Q: The target is the C-terminal domain of chloroplastic glutathione S-transferase F8 from Arabidopsis thaliana: CKKVKATTNVWLQVEGQQFDPNASKLAFERVFKGMFGMTTDPAAVQELEGKLQKVLDVYEARLAKSEFLAGDSFTLADLHHLPAIHYLLGTDSKVLFDSRPKVSEWIKKISARPAWAKVIDLQKQ

The starting binder is a nanobody, numbered sequentially along its chain: EVQLVESGGGLVQPGGSLRLSCAASGRTFSIYDMAWYRQAPGKGRELVAGILRFDLKFYADSVKGRFTISRDNAKNTLYLQMNSLRPEDTAVYYCVAVLRDDGRVIAPGSGVTLYWGQGTLVTVSS

Backbone model:
């Protein structure tokens, strides 16, 4: 439907412009640097967590009134969050998600979907 | 286990371009987080670019905007497109793969294994 597609496009923009820049850089500091023997920058982590918290507060309010970000149906706007979330849930930054009940419920729901399972399977042989 | 073989290095003039390839042999290329490191003469190895699973990408400040990391899971190949090359980019470039326990992203302090290629030389000189 045109309305669902338009709303999905809005939330894809929110993901790409607000969520991803902060979540991806945080994953770099917390996950990637450790993998390759680099030192995490605590000031960068603090700044990125602060920015990400503000984004997740917006999500918390949205998800209190909507089952998924773009409405009553799962869309690519939800799915696109999972790569960075997947990495961050294995770090101390997990608290940013766990402390927000609607965000936490949403992550559980979208992580259990076949679309994400297929992405995981494509990463495994 | 994965074996990594880099190619595409060579001599190029400043401002030129090269594309490095890293061919991986093994069952499951897509389970690795990958990176390019480089080592200039007399210096330690430094991160150039990394690509985590699910295509999350990272770049050293010195190459941002000039280099692009990518991978093709169907071909088991990691790439580094290097544009606007400078003499400072002269180095041996190494492909690196990281495998965690059971192939999943896990918390810090978990077991990891690093696999390094043999390197390919890039010389940027007039």
């Amino acid at each position: 439907c045109k309305k669902v597609k338009a709303t999905t496009n809005v939330w894809l923009q929110v993901e790409g412009q607000q969520f991803d820049p902060n979540a991806s850089k945080l994953a770099f500091e917390r996950v990637f640097k450790g993998m390759f023997g680099m030192t995490t920058d605590p000031a960068a982590v603090q700044e990125l967590e602060g920015k990400l918290q503000k984004v997740l507060d917006v999500y918390e309010a949205r998800l209190a009134k909507s089952e998924f970000l773009a409405g009553d149906s799962f869309t690519l706007a939800d799915l696109h969050h999972l790569p960075a979330i997947h990495y961050l849930l294995g770090t101390d930054s997990k608290v940013l998600f766990d402390s927000r009940p609607k965000v936490s419920e949403w992550i559980k729901k979208i992580s259990a979907r076949p679309a994400w399972a297929k992405v995981i399977d494509l990463q495994k042989q | 286990e994965v074996q990594l073989v880099e190619s595409g290095g060579g001599l190029v003039q400043p401002g030129g371009s090269l594309r490095l390839s890293c061919a991986a042999s093994g069952r499951t290329f897509s389970i690795y987080d990958m990176a390019w490191y480089r080592q200039a003469p007399g210096k330690g190895r430094e991160l150039v670019a990394g690509i985590l699973r699910f295509d999350l990408k990272f770049y050293a400040d010195s190459v941002k905007g000039r280099f692009t990391i990518s991978r093709d899971n169907a071909k088991n190949t990691l790439y580094l497109q290097m544009n606007s090359l400078r003499p400072e980019d002269t180095a041996v470039y190494y492909c690196v793969a990281v495998l965690r326990d059971d192939g999943r992203v896990i918390a810090p302090g978990s077991g990891v294994t690093l696999y390094w290629g043999q390197g390919t030389l890039v010389t940027v000189s007039s």

A: All structures and effects on binding here come from computational prediction, not laboratory measurement.

Q: Can swapping R to Y at position 100, in the binder's CDR3, be regarded as beneficial?

A: No, it is predicted to be detrimental. R100 rests against the target's M35, whereas the tyrosine design has no reliable docking position. A rigid ring may be harder to accommodate here than a flexible arginine. The starting design remains the incumbent.

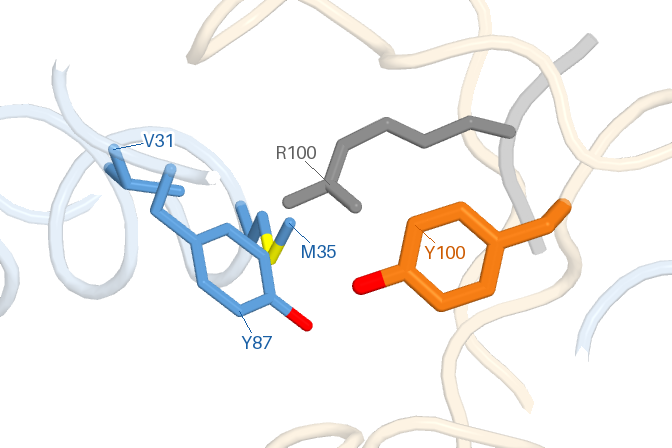
R to Y at position 100 near target V31, M35 and Y87, with the old side chain gray, the new one orange and target residues blue. Each close-up shows one of several predicted models, with close polar atoms joined by dashes; the text follows the consensus of the predictions, so the two can differ.

Q: Is binding diminished with R to S at position 104, also in CDR3?

A: No, predicted binding is about the same. Neither side chain keeps a steady contact with the target. Elsewhere, binder S30 loses its hydrogen bond to the backbone of target Q123, and binder L52 leaves target M35, apparently at little cost. The incumbent stays.

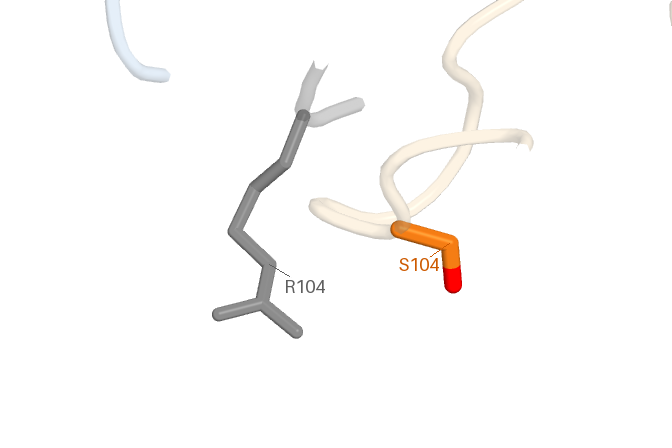
R to S at position 104, with the old binder laid onto the new pose.

Q: If we introduce F to T at position 54, in CDR2, should we expect the binder to improve?

A: No, expect a decline. F54 sits in a largely hydrophobic pocket formed by the target's P83, H86, Y87, W116, V119, I120 and Q123. With threonine, no convincing complex emerges, probably because it is too short and polar to fill that space. The swap is dropped.

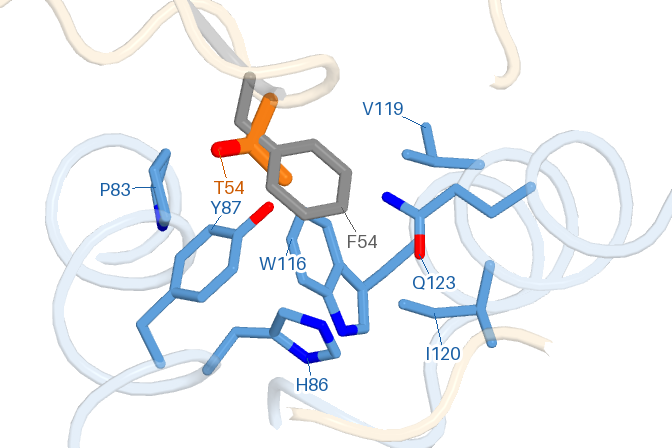
F to T at position 54 among target P83, H86, Y87, W116 and I120.

Q: In which direction do S to T at position 30, F to Y at position 54 and L to F at position 56 together push binding?

A: Downward, in the prediction. In the incumbent, S30 in CDR1 bonds to target Q123, F54 occupies the pocket and L56 in CDR2 leans on target Y87. The new design cannot be placed with confidence. A buried hydroxyl or extra bulk could be responsible, but no swap is isolated, and none is kept.

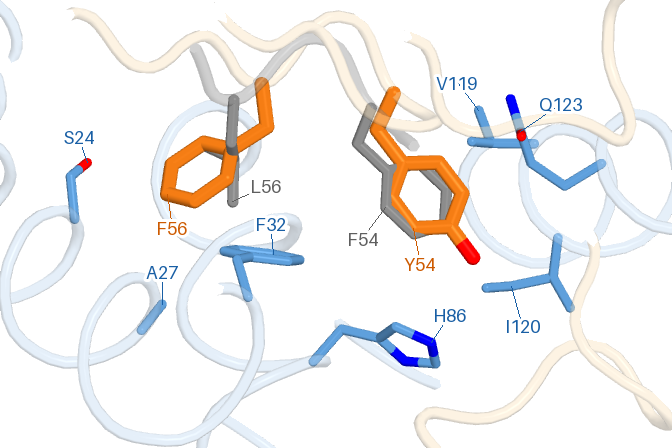
F to Y at position 54 and L to F at position 56, with target S24, F32, H86 and I120.

Q: Would you expect R to G at position 100 to loosen the binder's hold?

A: No, the modelled hold is essentially unchanged. Glycine gives up the contact with target M35, and binder L52 loses its own contact there too. The arginine thus seems dispensable, which suggests that tyrosine's trouble lies in what it adds. The incumbent stands.

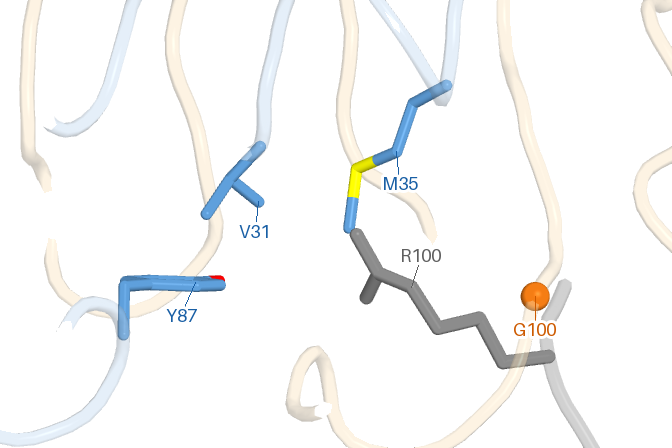
R to G at position 100 near target V31, M35 and Y87.

Q: Does D to W at position 33, in CDR1, count as beneficial for engaging the target?

A: No, the computed effect is detrimental. D33 lies against target M35, and the tryptophan design finds no dependable pose. An aromatic ring often suits a methionine neighbor, but this one may need more room than the site offers. D33 stays.

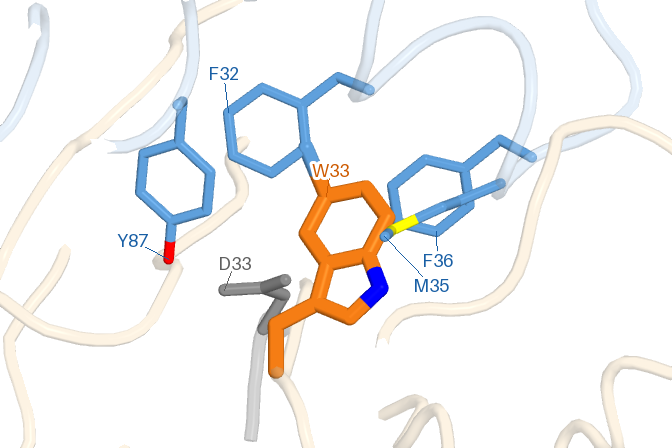
D to W at position 33 beside target F32, M35, F36 and Y87.

Q: Is binding diminished in a design with A to G at position 35, F to W at position 54 and L to D at position 56?

A: Yes, it is predicted to be diminished. The original residues all meet nonpolar surface: A35 at target F36, F54 in the pocket and L56 at target Y87. After the swaps, the binder's placement is uncertain. Removing a methyl, enlarging a ring and adding a charge could each disturb that packing, and the incumbent is retained.

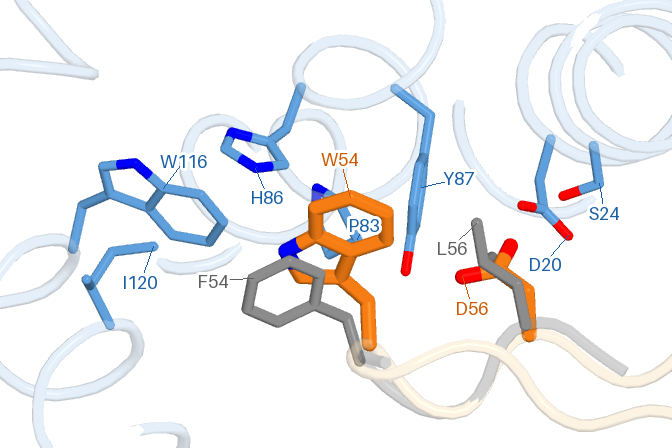
F to W at position 54 and L to D at position 56, laid onto the earlier pose, with target S24, P83, Y87 and W116.

Q: Should we expect improvement from S to R at position 30, R to F at position 104 and L to Y at position 114?

A: No, expect weaker binding. Beforehand, S30 bonds to target Q123, R104 has no stable partner, and L114 in CDR3 grazes target M35. The new design yields no trustworthy pose, so its contacts cannot show which swap is responsible. All three are set aside.

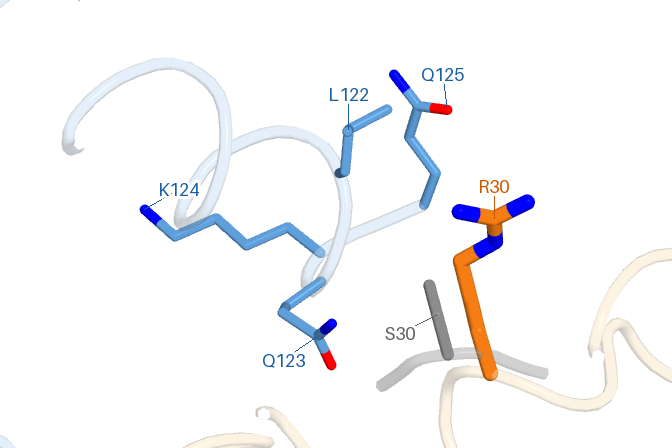
S to R at position 30 near target L122, Q123, K124 and Q125.

Q: Which way does V to M at position 98, in CDR3, move binding?

A: Downward, according to the model. V98 sits against the ring of target F36, and with methionine the docking becomes unreliable. Both side chains are hydrophobic, so the likelier problem is length in a tight space. The incumbent carries on.

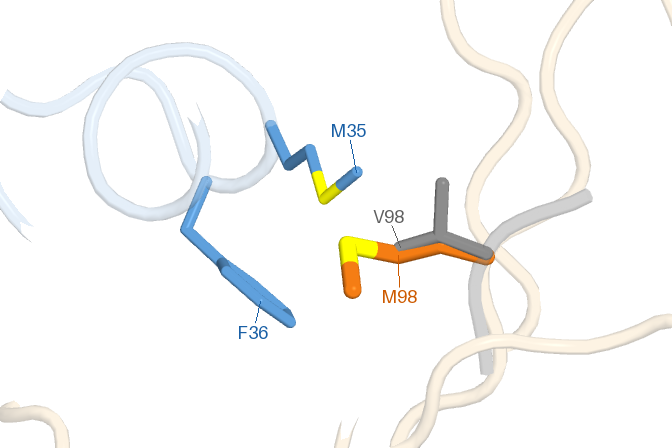
V to M at position 98 beside target M35 and F36.

Q: Would F to V at position 58, in CDR2, loosen the hold?

A: Yes, it is expected to loosen. F58 spreads across the target's S24, A27, F28 and F32, while the valine design has no well-defined placement. A small branched side chain probably cannot cover this helical, partly aromatic surface as a ring does. F58 is kept.

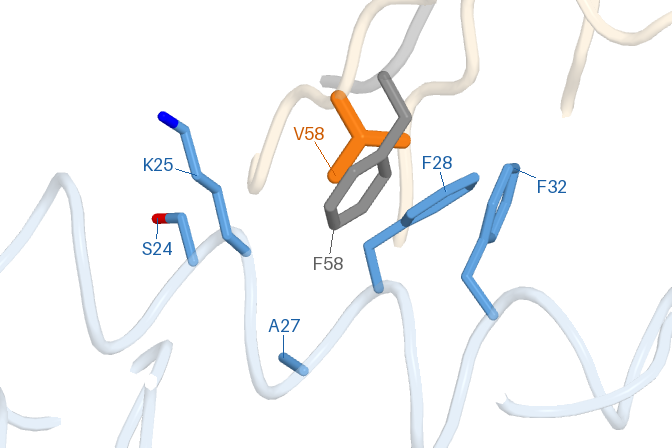
F to V at position 58 against target S24, A27, F28 and F32.

Q: Can F to L at position 54 be regarded as beneficial?

A: Yes, the predicted benefit is large. Leucine keeps the pocket contacts apart from target V119, and its backbone gains a hydrogen bond to target Y87. Binder I31 now reaches target Q125 and binder L56 meets target A84, although the S30 hydrogen bond goes. Leucine may seat more comfortably than a rigid ring while supplying the nonpolar bulk that threonine lacks. This design becomes the incumbent.

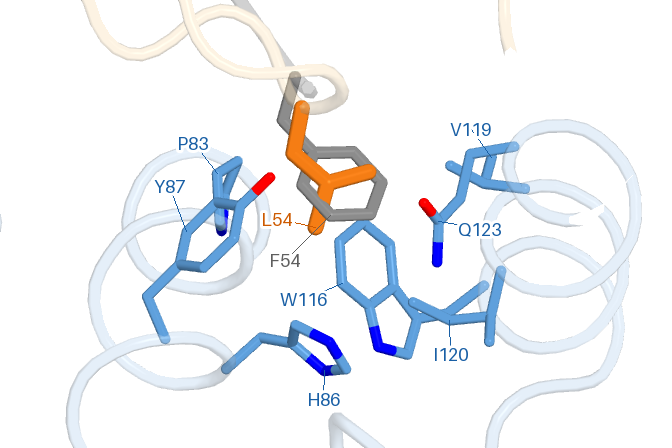
F to L at position 54 among target P83, H86, Y87, W116 and I120.

Q: Is binding diminished by Y to H at position 32, in CDR1?

A: No, it is predicted to be enhanced. The tyrosine has no lasting target contact, and histidine just brushes target Q125. Meanwhile, binder I31 leaves that glutamine and L54 loses its backbone bond to target Y87. A smaller polar ring may suit the target's chain end, but these contacts do not really explain the gain. H32 is carried forward.

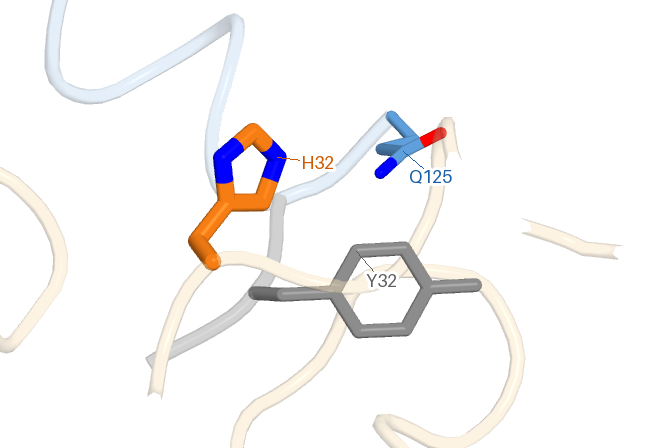
Y to H at position 32 near target Q125.

Q: If we introduce L to I at position 52, V to A at position 98 and L to V at position 99, should the binder improve?

A: Yes, improvement is expected. I52 in CDR2 keeps leucine's contacts with target F32, M35 and Y87, A98 still meets target F36, and position 99 has no steady contact either way. Binder L56 gains target P83, binder I106 gains target M35, and binder K64 is no longer close to the like-charged target K25. Trimmer side chains may let the surfaces settle together, though no single swap can take the credit. All three enter the incumbent.

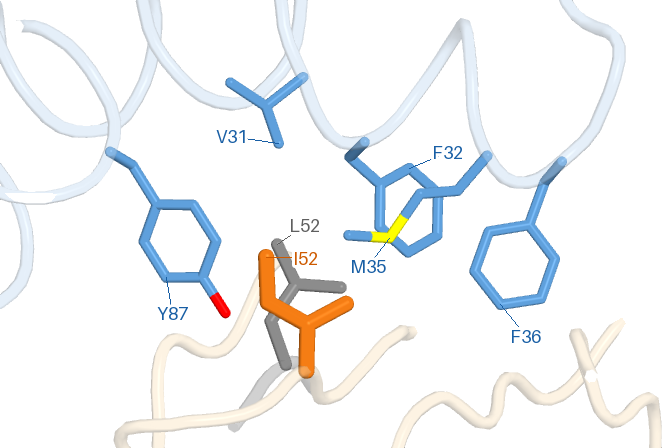
L to I at position 52 among target F32, M35, F36 and Y87.

Q: In which direction does R to I at position 53, in CDR2, push binding?

A: Sharply downward, as modelled. R53 hydrogen-bonds to the backbone of target Q123. Isoleucine loses that bond, though it still touches the glutamine and keeps its backbone bond to target Y87. Binder I52 also leaves target M35, and L54 leaves target H86 and Y87. New packing and a hydrogen bond from binder Y37 to target F36 do not compensate. Arginine may help position the whole loop, and it stays.

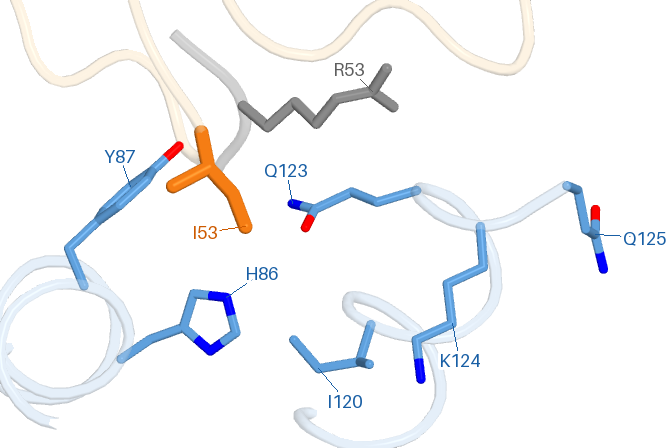
R to I at position 53 near target H86, Y87, I120 and Q123.

Q: Would you expect A to M at position 35, in CDR1, to loosen the hold?

A: Yes, the predicted hold is far looser. Alanine contacts target F36, and methionine touches both that ring and target F32. The wider contact alone does not explain the loss, but a long side chain may crowd a spot where a methyl already fits. A35 remains.

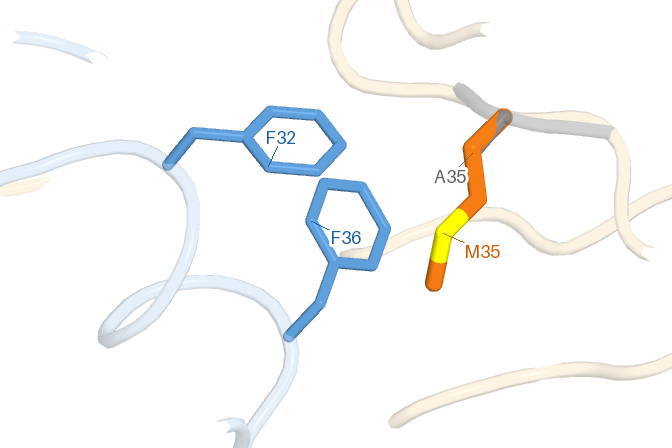
A to M at position 35 beside target F32 and F36.

Q: Is M to W at position 34, next door, beneficial?

A: No, it is computed to be inconsequential. Methionine only skims target F36, and tryptophan only skims target F32 and F36, while binder I106 slips off target M35. This position seems to contribute little to the interface, and the incumbent is unchanged.

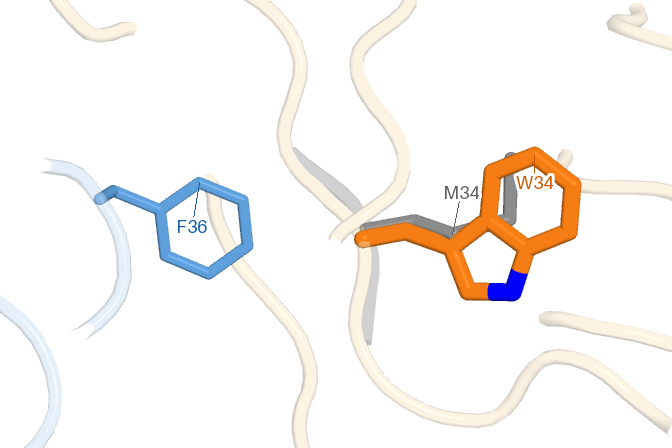
M to W at position 34 near target F36.

Q: Is binding diminished with H to D at position 32, R to F at position 53 and L to W at position 54?

A: Yes, predicted binding is greatly diminished. In the incumbent, H32 hydrogen-bonds to the backbone of target Q125, and R53 bonds to target Y87 and Q123. Those bonds vanish and the binder shifts. D32 scarcely reaches target Q123, F53 lies on target P83 and Y87, and W54 retains only P83 of the pocket. Tryptophan may be too large, but the lost bonds could matter as much. None of the swaps is adopted.

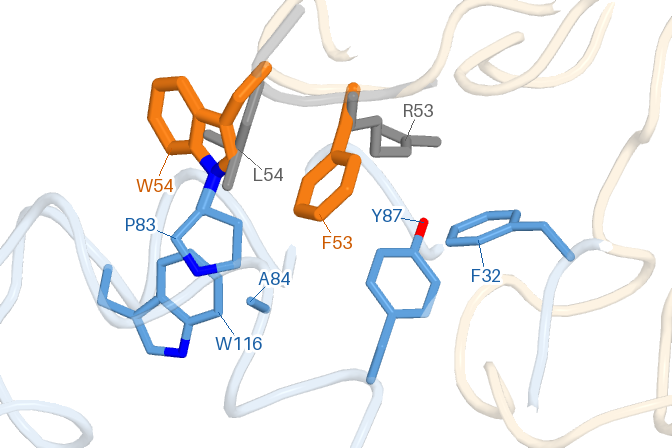
L to W at position 54 and R to F at position 53, with the old binder laid onto the new pose, near target P83, Y87 and W116.

Q: Should we expect improvement from G to A at position 50, I to V at position 106 and L to E at position 114?

A: No, expect a steep decline. In the incumbent, G50 in CDR2 lightly touches target F32, while I106 and L114 in CDR3 cover target M35 and F36 respectively. The altered design has no credible docked arrangement. A charge beside the target's F36 ring is a plausible cause, though the other swaps may contribute. The incumbent stays.

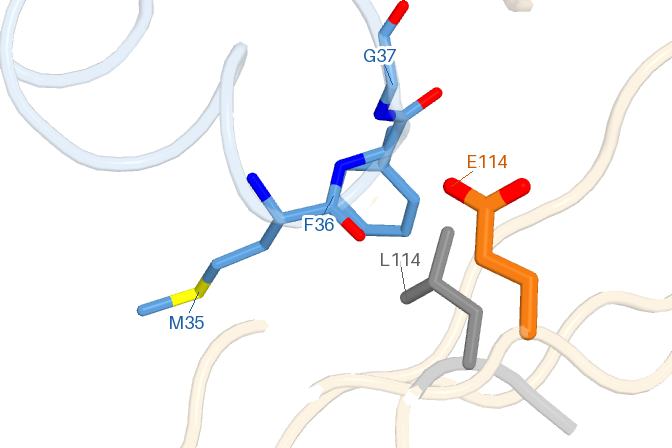
L to E at position 114 beside target M35, F36 and G37.

Q: Which design is best overall?

A: The one combining Y to H at position 32, L to I at position 52, F to L at position 54, V to A at position 98 and L to V at position 99. Its interface is confidently modelled, and it is predicted to bind far better than the start.

Its sequence is: EVQLVESGGGLVQPGGSLRLSCAASGRTFSIHDMAWYRQAPGKGRELVAGIIRLDLKFYADSVKGRFTISRDNAKNTLYLQMNSLRPEDTAVYYCVAAVRDDGRVIAPGSGVTLYWGQGTLVTVSS

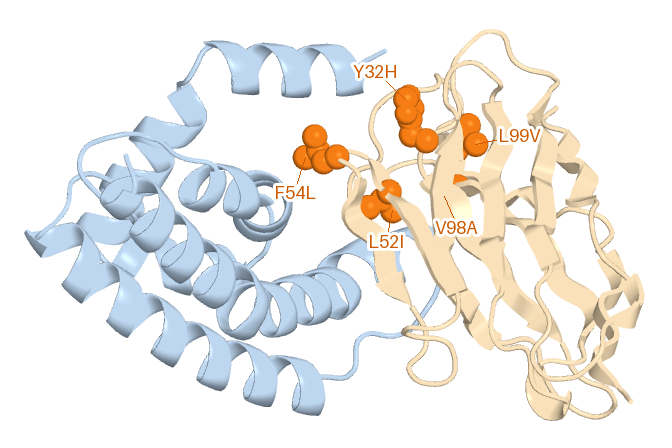
The final complex, with the target pale blue, the binder pale orange and side chains that differ from the start as orange spheres.

Q: What does this target want from a binder?

A: The predictions favor closely fitted hydrophobic side chains at two patches. The target pocket around P83, H86, Y87, W116 and I120 prefers leucine at binder position 54 over phenylalanine or threonine, with L56 alongside. The target's F28, F32, M35 and F36 form the other patch, met by the binder's aromatic F58, aliphatic L47, I52, V96, I106 and L114, and small A35 and A98. At the edge, binder R53 and H32 supply hydrogen bonds to the backbone of target Q123 and Q125.

The predictions disfavor extra bulk at binder positions 33, 35 and 98, tyrosine at 100, valine at 58 and isoleucine at 53. Larger rings at 54 and acidic residues at 56 or 114 also look unpromising, although they appear only in combination with other swaps.